# Fitting a minibinder to the glycerol operon regulatory protein

A phenylalanine on a loop, flanked by a glutamate and a glycine, marks this site on the glycerol operon regulatory protein from Clostridia. A helical minibinder of 65 residues lies against it. Every structure here is computed, and every binding outcome is inferred from those models without measurement.

Target sequence: METEVKVKSLQKAIEVLNCFTRKPNLGVTEISEQLGLYKSNVHNILNTYKAMGYLEQDPETGKYSLGIGIFDLSRALGDRFTLTKVAMPYMQELANTTNKNVYLAVPREDEVLYLDATYPADATYLMRSLLGERAKMYCTGLGKAMLSGMNSGQIEECISADMRPYTENTITDRQQLLEELQLTKVRGYAIDNMEHEFGIKCVALPIFDNRRQVVAAISVSGASVHFTDEKIVEIAELIKKYVKLIESRI

Starting binder: SFDLSRLPEDVRQQVELMIEILRKEKDLGEESAEKFADMVQREFGVSEETYQDILNLLKEVVRSR

In silico complex, binder last:
Amino acid sequence: METEVKVKSLQKAIEVLNCFTRKPNLGVTEISEQLGLYKSNVHNILNTYKAMGYLEQDPETGKYSLGIGIFDLSRALGDRFTLTKVAMPYMQELANTTNKNVYLAVPREDEVLYLDATYPADATYLMRSLLGERAKMYCTGLGKAMLSGMNSGQIEECISADMRPYTENTITDRQQLLEELQLTKVRGYAIDNMEHEFGIKCVALPIFDNRRQVVAAISVSGASVHFTDEKIVEIAELIKKYVKLIESRI
Amino acid sequence: SFDLSRLPEDVRQQVELMIEILRKEKDLGEESAEKFADMVQREFGVSEETYQDILNLLKEVVRSR
């Protein structure tokens, strides 16, 4: 998406606001250093957002955080964003049937962005939330599932330029990754074979829109000892069933 | 001294896999043993006592390589 930005001051204001997607409380100096902007410019932008209700400022620390105006935008988006609404019941059924964690993510550059998660109904312990986090596509089942549904040009845009190993199993060679994506495409599902975290495996499938573009992926994830070859195939077929249902409703 | 046979079968198998990985991957130190124990606690919900036993076991594997 190589559209020229026509209002550069607005671009900077949006970049300032986006800092709050990664850290919940930020001051003028932190944002100035992160974006390479003058402190006076950042201060004016932050106070504009505060005046408009998009940021709040802690009077004791002087740091800013997202304000209630963001909730209104998020609510309006949620009324139109049917993917999570449609997927949630199927994701919960997957979690209960497989007794494993289920994740929904969308592509964002060379990363996946986690949008939603479901856990088995009888889980008795606190699971770490991945909601809103990002992970590299090349080392995740979700990412490989998404990449396998893309054309060669899209793949080139989404493959990380620097593929560092997270484990000994991480695919860090571009040609080897392309071969894995082709296998994933033919097989119909991706496997994360302890490539992102030792001891964790996942099975993932892409979700396509009505124009056959990859818009998301769903994964079933858990401790590697629960992912025998036979179980992987069973899980893939379950995900495939629900992906077809989701695709029919979005 | 911790007896792995006292763990539920799937927890034991996962811990045994973690031991195998630590023995094979000599670049993995005690920080990795801590991460592995954390993962077992996260994925299986083991008690704090069991977590500490697993952690100590994995650290001993690192130290004995």

Each step makes one or more substitutions in the parent, the best design so far. Residues belong to the binder unless marked as the target's.

## M39->R

Problem: For binding to the target, is M39->R an upgrade or a downgrade?

Solution: A large predicted downgrade, so the parent stays. M39, on helix 2, rests against target I200, but with arginine the binder has no reliable placement. A charge probably suits this hydrophobic contact poorly.

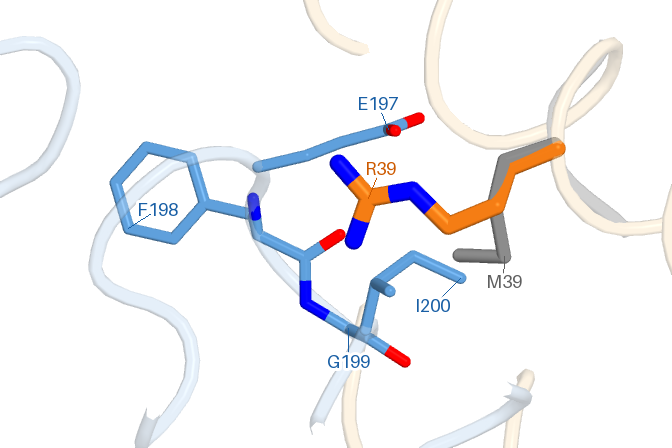
M39->R laid onto the parent's pose, with the old side chain gray, the new one orange and target E197, F198, G199 and I200 blue. These views use one predicted model apiece and draw its polar contacts as dashes; a bond that most other predictions lack is treated as absent in the text.

## Q14->E, E25->R and D53->N

Problem: Should I worry about Q14->E with E25->R and D53->N, or welcome them?

Solution: Worry: predicted binding is far worse, and the set is dropped. Q14, on helix 1, hydrogen-bonds to the backbone of target G199 and V225. Loop residue E25 sits by the like-charged target E168, while D53, on helix 3, makes no lasting contact. The variant's pose is uncertain. Glutamate lacks glutamine's hydrogen-bond donor, which may matter, but no substitution is isolated.

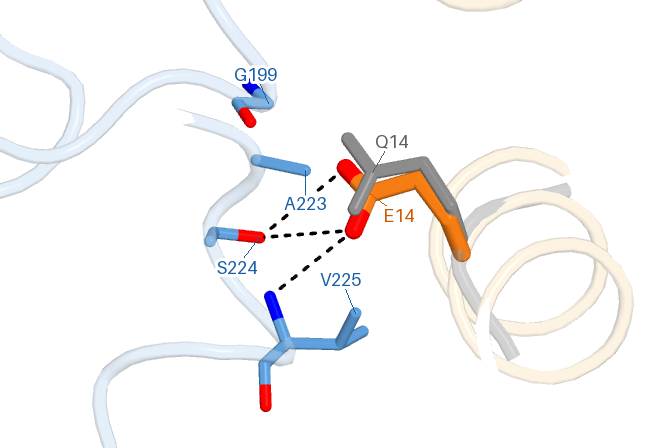
Q14->E beside target G199, A223, S224 and V225.

## L17->Y

Problem: How is binding affected by L17->Y?

Solution: Negatively, in the prediction, so leucine stays. L17, on helix 1, only grazes target M194 and S224. Tyrosine packs against target M194, but Q14 trades its backbone hydrogen bond from target G199 to target S224, and L28 leaves target F198. The larger ring may nudge the binder out of its seat.

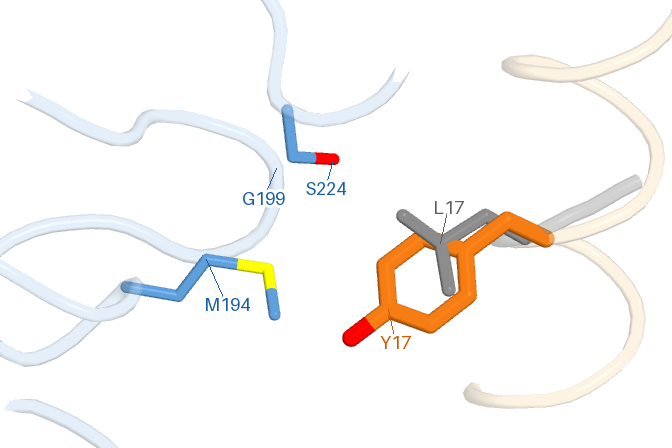
L17->Y beside target M194, G199 and S224.

## L17->F

Problem: Could you check whether L17->F gives the target a stronger partner than the parent?

Solution: It gives a weaker predicted partner and is set aside. Phenylalanine also reaches target M194, with the same shifts at Q14 and L28. Since both rings behave alike, bulk is a likelier cause than tyrosine's hydroxyl.

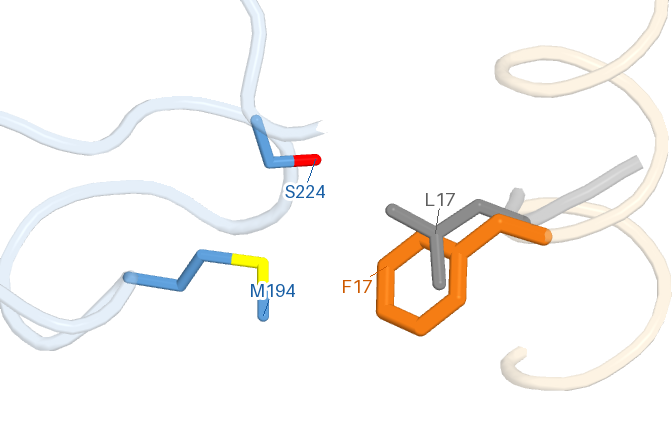
L17->F beside target M194 and S224.

## E43->F

Problem: Is the E43->F variant an upgrade or a downgrade?

Solution: A predicted downgrade, so glutamate remains. E43, on helix 2, leans on target I200. Phenylalanine keeps that contact and adds target G222 and A223, but neighbouring R42 loses its salt bridge to target E197. The extra packing apparently does not repay what is disturbed.

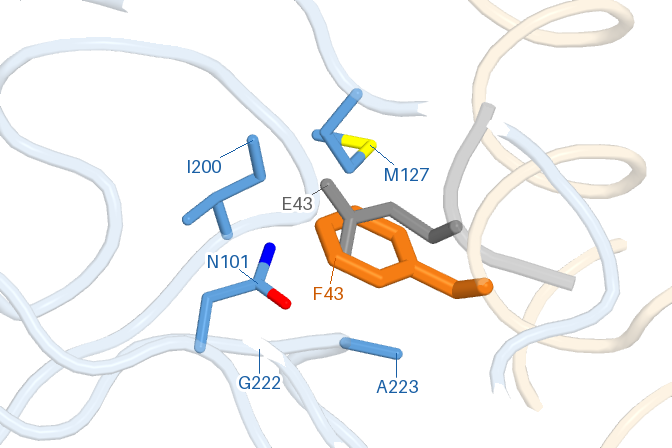
E43->F among target N101, M127, I200, G222 and A223.

## R42->N

Problem: Is R42->N cause for concern or for optimism?

Solution: Concern: binding is predicted to worsen sharply, and arginine stays. R42, on helix 2, forms a salt bridge with target E197. Asparagine is shorter and neutral, and the model finds no convincing pose for the variant, suggesting that this charge pair helps anchor the helix.

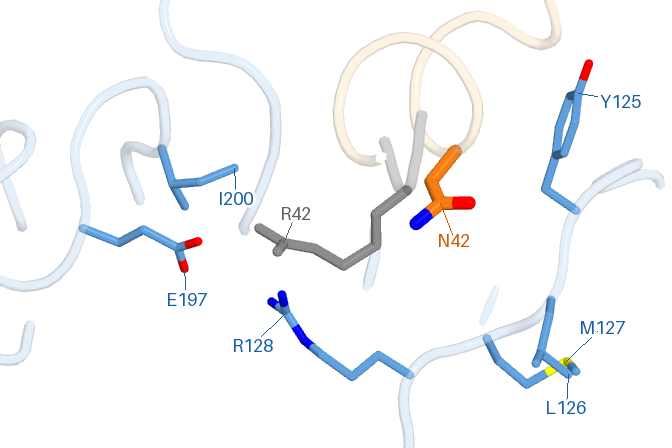
R42->N near target Y125, M127, R128, E197 and I200.

## E43->Y

Problem: What does E43->Y do to binding?

Solution: It weakens modelled binding and is not kept. Tyrosine adds target G222 to the existing contact with target I200, while D10 loses its packing against target H226 and Q14 against target A223. As with phenylalanine, fitting a ring here seems to cost contacts elsewhere.

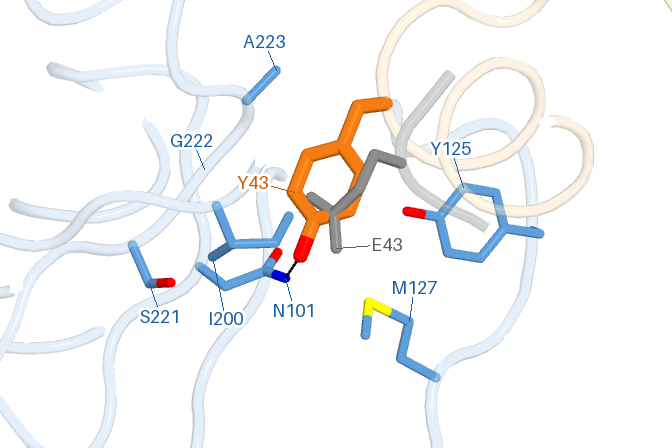
E43->Y among target N101, Y125, I200, G222 and A223.

## F44->L

Problem: Does F44->L give the target a stronger partner than the parent?

Solution: No, a weaker one by prediction, so the parent stands. F44, on helix 2, lies against target A223 and H226. Leucine reaches only the alanine, which suggests that the ring's contact with the histidine is valuable.

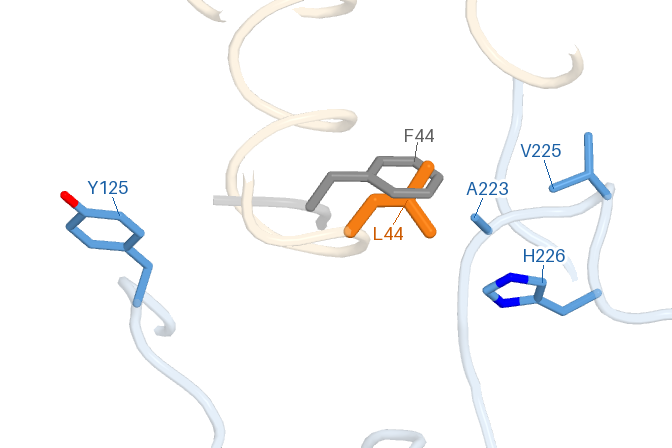
F44->L beside target Y125, A223, V225 and H226.

## Q14->E, L17->I and M39->F

Problem: Together, are Q14->E, L17->I and M39->F an upgrade or a downgrade?

Solution: A large computed downgrade, and none is kept. They alter Q14's hydrogen bonding to the target backbone, L17's light touch on target M194 and M39's packing against target I200. No dependable pose emerges. Both sets containing Q14->E fare badly, which casts suspicion on it without proving it responsible.

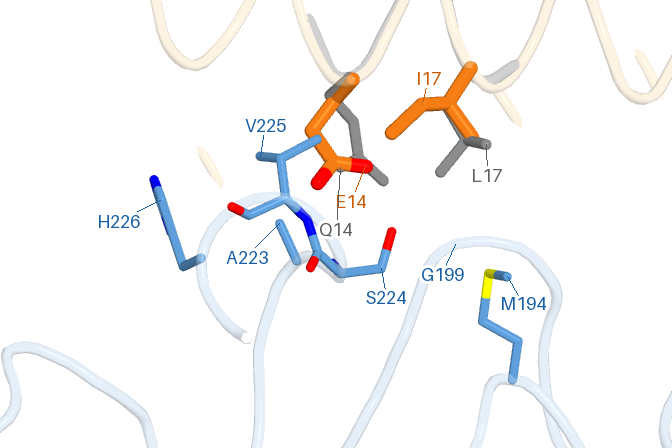
Q14->E and L17->I laid onto the parent's pose, near target M194, G199, S224 and V225.

## F44->S

Problem: Should I be uneasy or hopeful about F44->S?

Solution: Uneasy: expected binding falls steeply, so phenylalanine stays. Small, polar serine replaces the ring that covers target A223 and H226, and the binder cannot be placed with confidence. Leucine's milder loss suggests that hydrophobic bulk preserves part of this anchor.

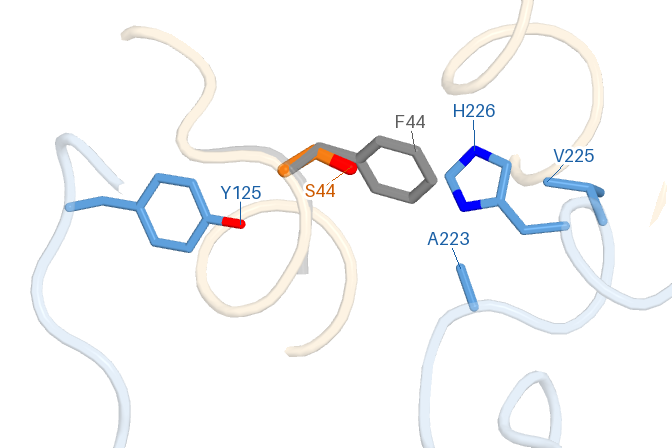
F44->S laid onto the parent's pose, beside target Y125, A223, V225 and H226.

## Q13->F, E25->S and F44->V

Problem: How is binding affected by Q13->F, E25->S and F44->V?

Solution: Very negatively, as modelled, and all are discarded. In the parent, Q13 on helix 1 touches target V225, E25 meets target E168, and F44 covers target A223 and H226. The variant has no trustworthy pose. Shrinking F44 is a plausible cause given the earlier steps, though the other substitutions may contribute.

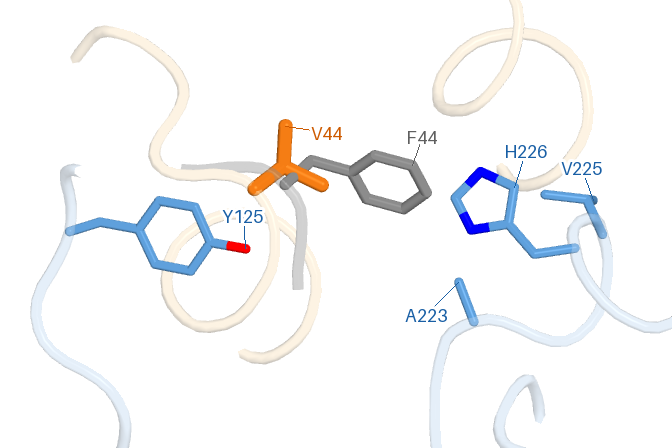
F44->V laid onto the parent's pose, beside target Y125, A223, V225 and H226.

## F36->H

Problem: Could you check whether F36->H makes a stronger partner than the parent?

Solution: It makes a stronger predicted partner, which becomes the parent. Histidine, on helix 2, packs against target F198 as phenylalanine does. L17 now meets that ring too, M39 reaches target G199, and Q14 gains a hydrogen bond to the backbone of target S224. Some packing by Q13, Q14 and L28 is lost. The smaller ring may let the helices settle better around the target loop.

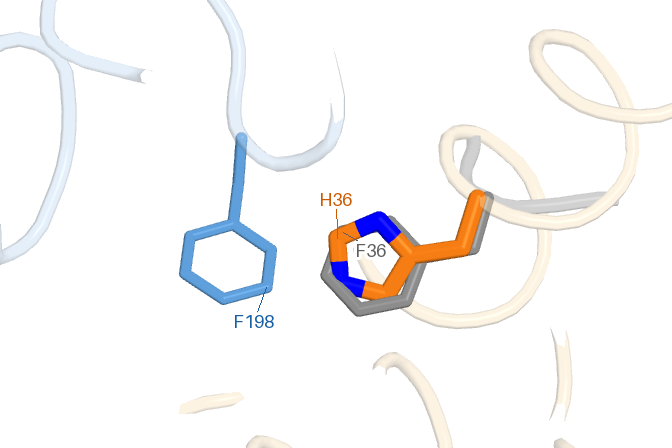
F36->H beside target F198.

## D10->L, E43->K and G45->Q

Problem: Is the variant with D10->L, E43->K and G45->Q an upgrade or a downgrade?

Solution: A large predicted downgrade, leaving the parent unchanged. D10, on helix 1, hydrogen-bonds to target H226, which leucine's side chain cannot do. Lysine reverses the charge beside target I200, and glutamine replaces a flexible loop glycine that skims target T124. With the pose unresolved, any of these could be responsible.

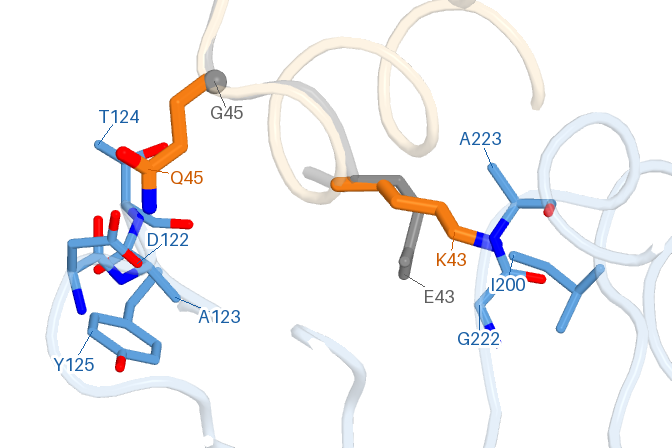
E43->K and G45->Q laid onto the parent's pose, near target T124, Y125, I200 and G222.

## Q13->A, M39->I and E43->F

Problem: Should Q13->A, M39->I and E43->F worry me or encourage me?

Solution: They should worry you: computed binding is far worse, and the set is dropped. In the parent, Q13 only brushes target V225, M39 lies on target G199 and I200, and E43 shares the latter. The variant finds no clear placement. E43->F is unfavorable alone in the starting design, and isoleucine's branching near the backbone may add a poor fit.

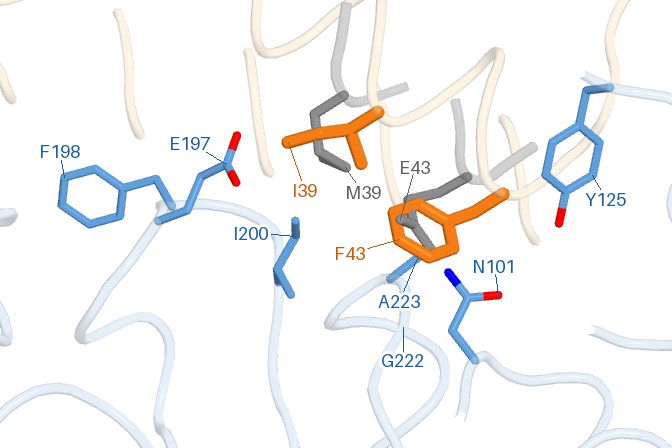
E43->F and M39->I near target E197, F198, I200, G222 and A223.

## I21->H

Problem: How does binding respond to I21->H?

Solution: Positively, in the prediction, and the substitution is carried forward. I21, on helix 1, packs against target F198. Histidine preserves that contact and hydrogen-bonds to target E168, so its polar ring seems suited to a spot between an aromatic group and an acid. Q13 also regains target V225, and E43 makes a backbone hydrogen bond with target Y125.

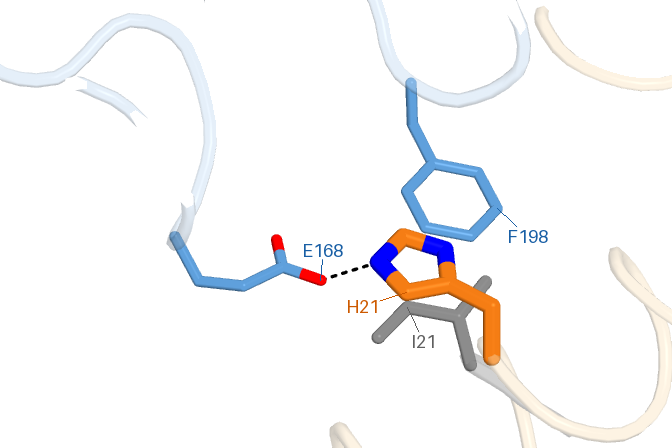
I21->H beside target E168 and F198.

## D10->M

Problem: Does D10->M offer the target a stronger partner than the parent?

Solution: No, a weaker one as modelled, so aspartate stays. Methionine lies against target V225 and H226 but gives up the hydrogen bond to the histidine. That polar link appears to be worth more than the added hydrophobic contact.

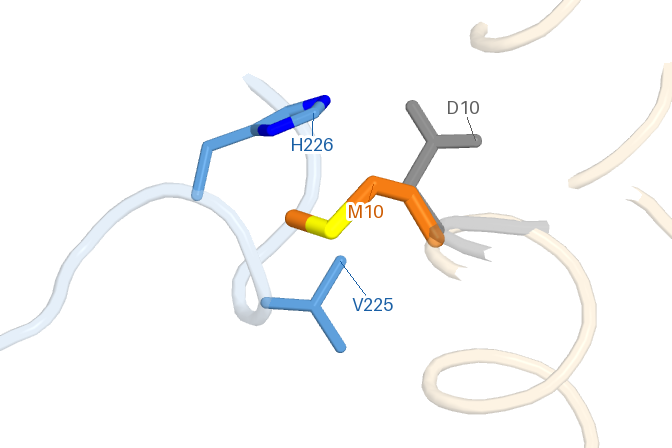
D10->M beside target V225 and H226.

## Q13->L, M18->L and M39->L

Problem: Are Q13->L, M18->L and M39->L an upgrade or a downgrade?

Solution: A predicted upgrade, and all three enter the parent. L13 offers target V225 a more hydrophobic neighbour. On the same helix, L18 packs against target F198, which M18 only grazes. L39 keeps target G199 and I200 and adds target E197, while E43 reaches target G222. Leucines may fit these surfaces more snugly, but none can be credited individually from this step.

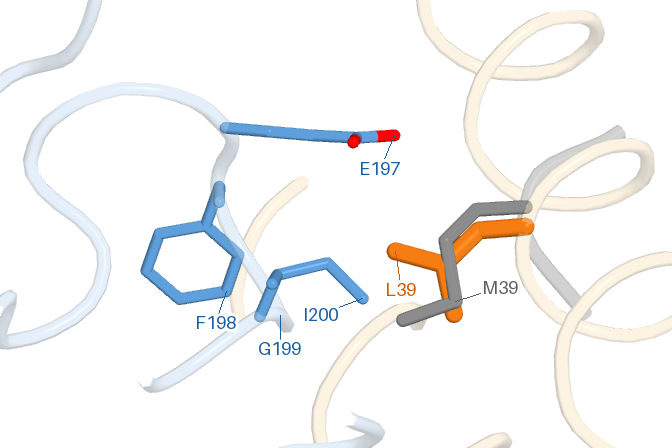
M39->L beside target E197, F198, G199 and I200.

## L18->Q

Problem: Is L18->Q something to fear or to welcome?

Solution: To fear: binding is predicted to worsen, so leucine remains. L18 rests on target F198, whereas glutamine holds no consistent contact. Q14 also loses its hydrogen bonds to target S224, and E43 leaves target G222. Hydrophobic packing here may steady the wider interface.

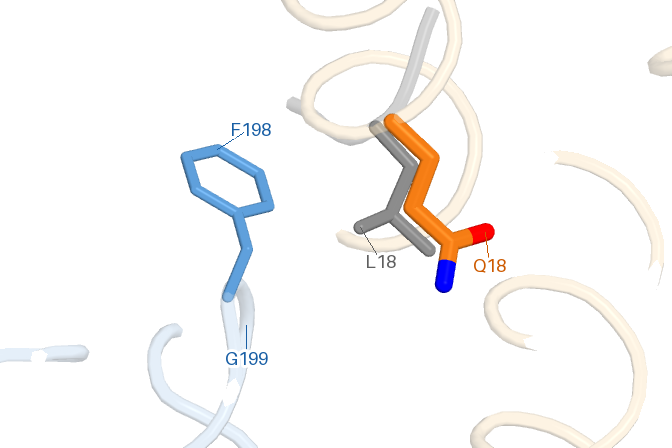
L18->Q beside target F198 and G199.

## What this target wants from a binder

The best design overall carries Q13->L, M18->L, I21->H, F36->H and M39->L. Its predicted binding is far better than the starting design's, and its interface is modelled with confidence.

Final binder: SFDLSRLPEDVRLQVELLIEHLRKEKDLGEESAEKHADLVQREFGVSEETYQDILNLLKEVVRSR

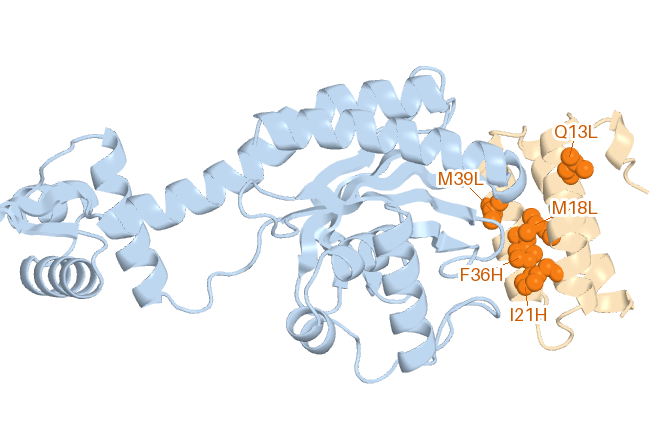
The final complex, with the target pale blue, the binder pale orange and the side chains that differ from the start as orange spheres.

The predictions favor surrounding target F198 with medium-sized side chains: leucines at binder positions 17 and 18, and histidines at 21 and 36, with H21 also hydrogen-bonding to target E168. Further along, they favor the aromatic F44 against target A223, V225 and H226. L39 on target I200 and L13 on target V225 fit as well, although their support comes from a combined step.

They also favor keeping specific polar links: D10 to target H226, the amide of Q14 to the backbone of target G199, S224 and V225, and the long, positive R42 to target E197.

The predictions argue against aromatic rings at binder positions 17 and 43, arginine at 39, glutamine at 18 and smaller side chains at 44. They also discourage trading a hydrogen bond or salt bridge for extra hydrophobic contact.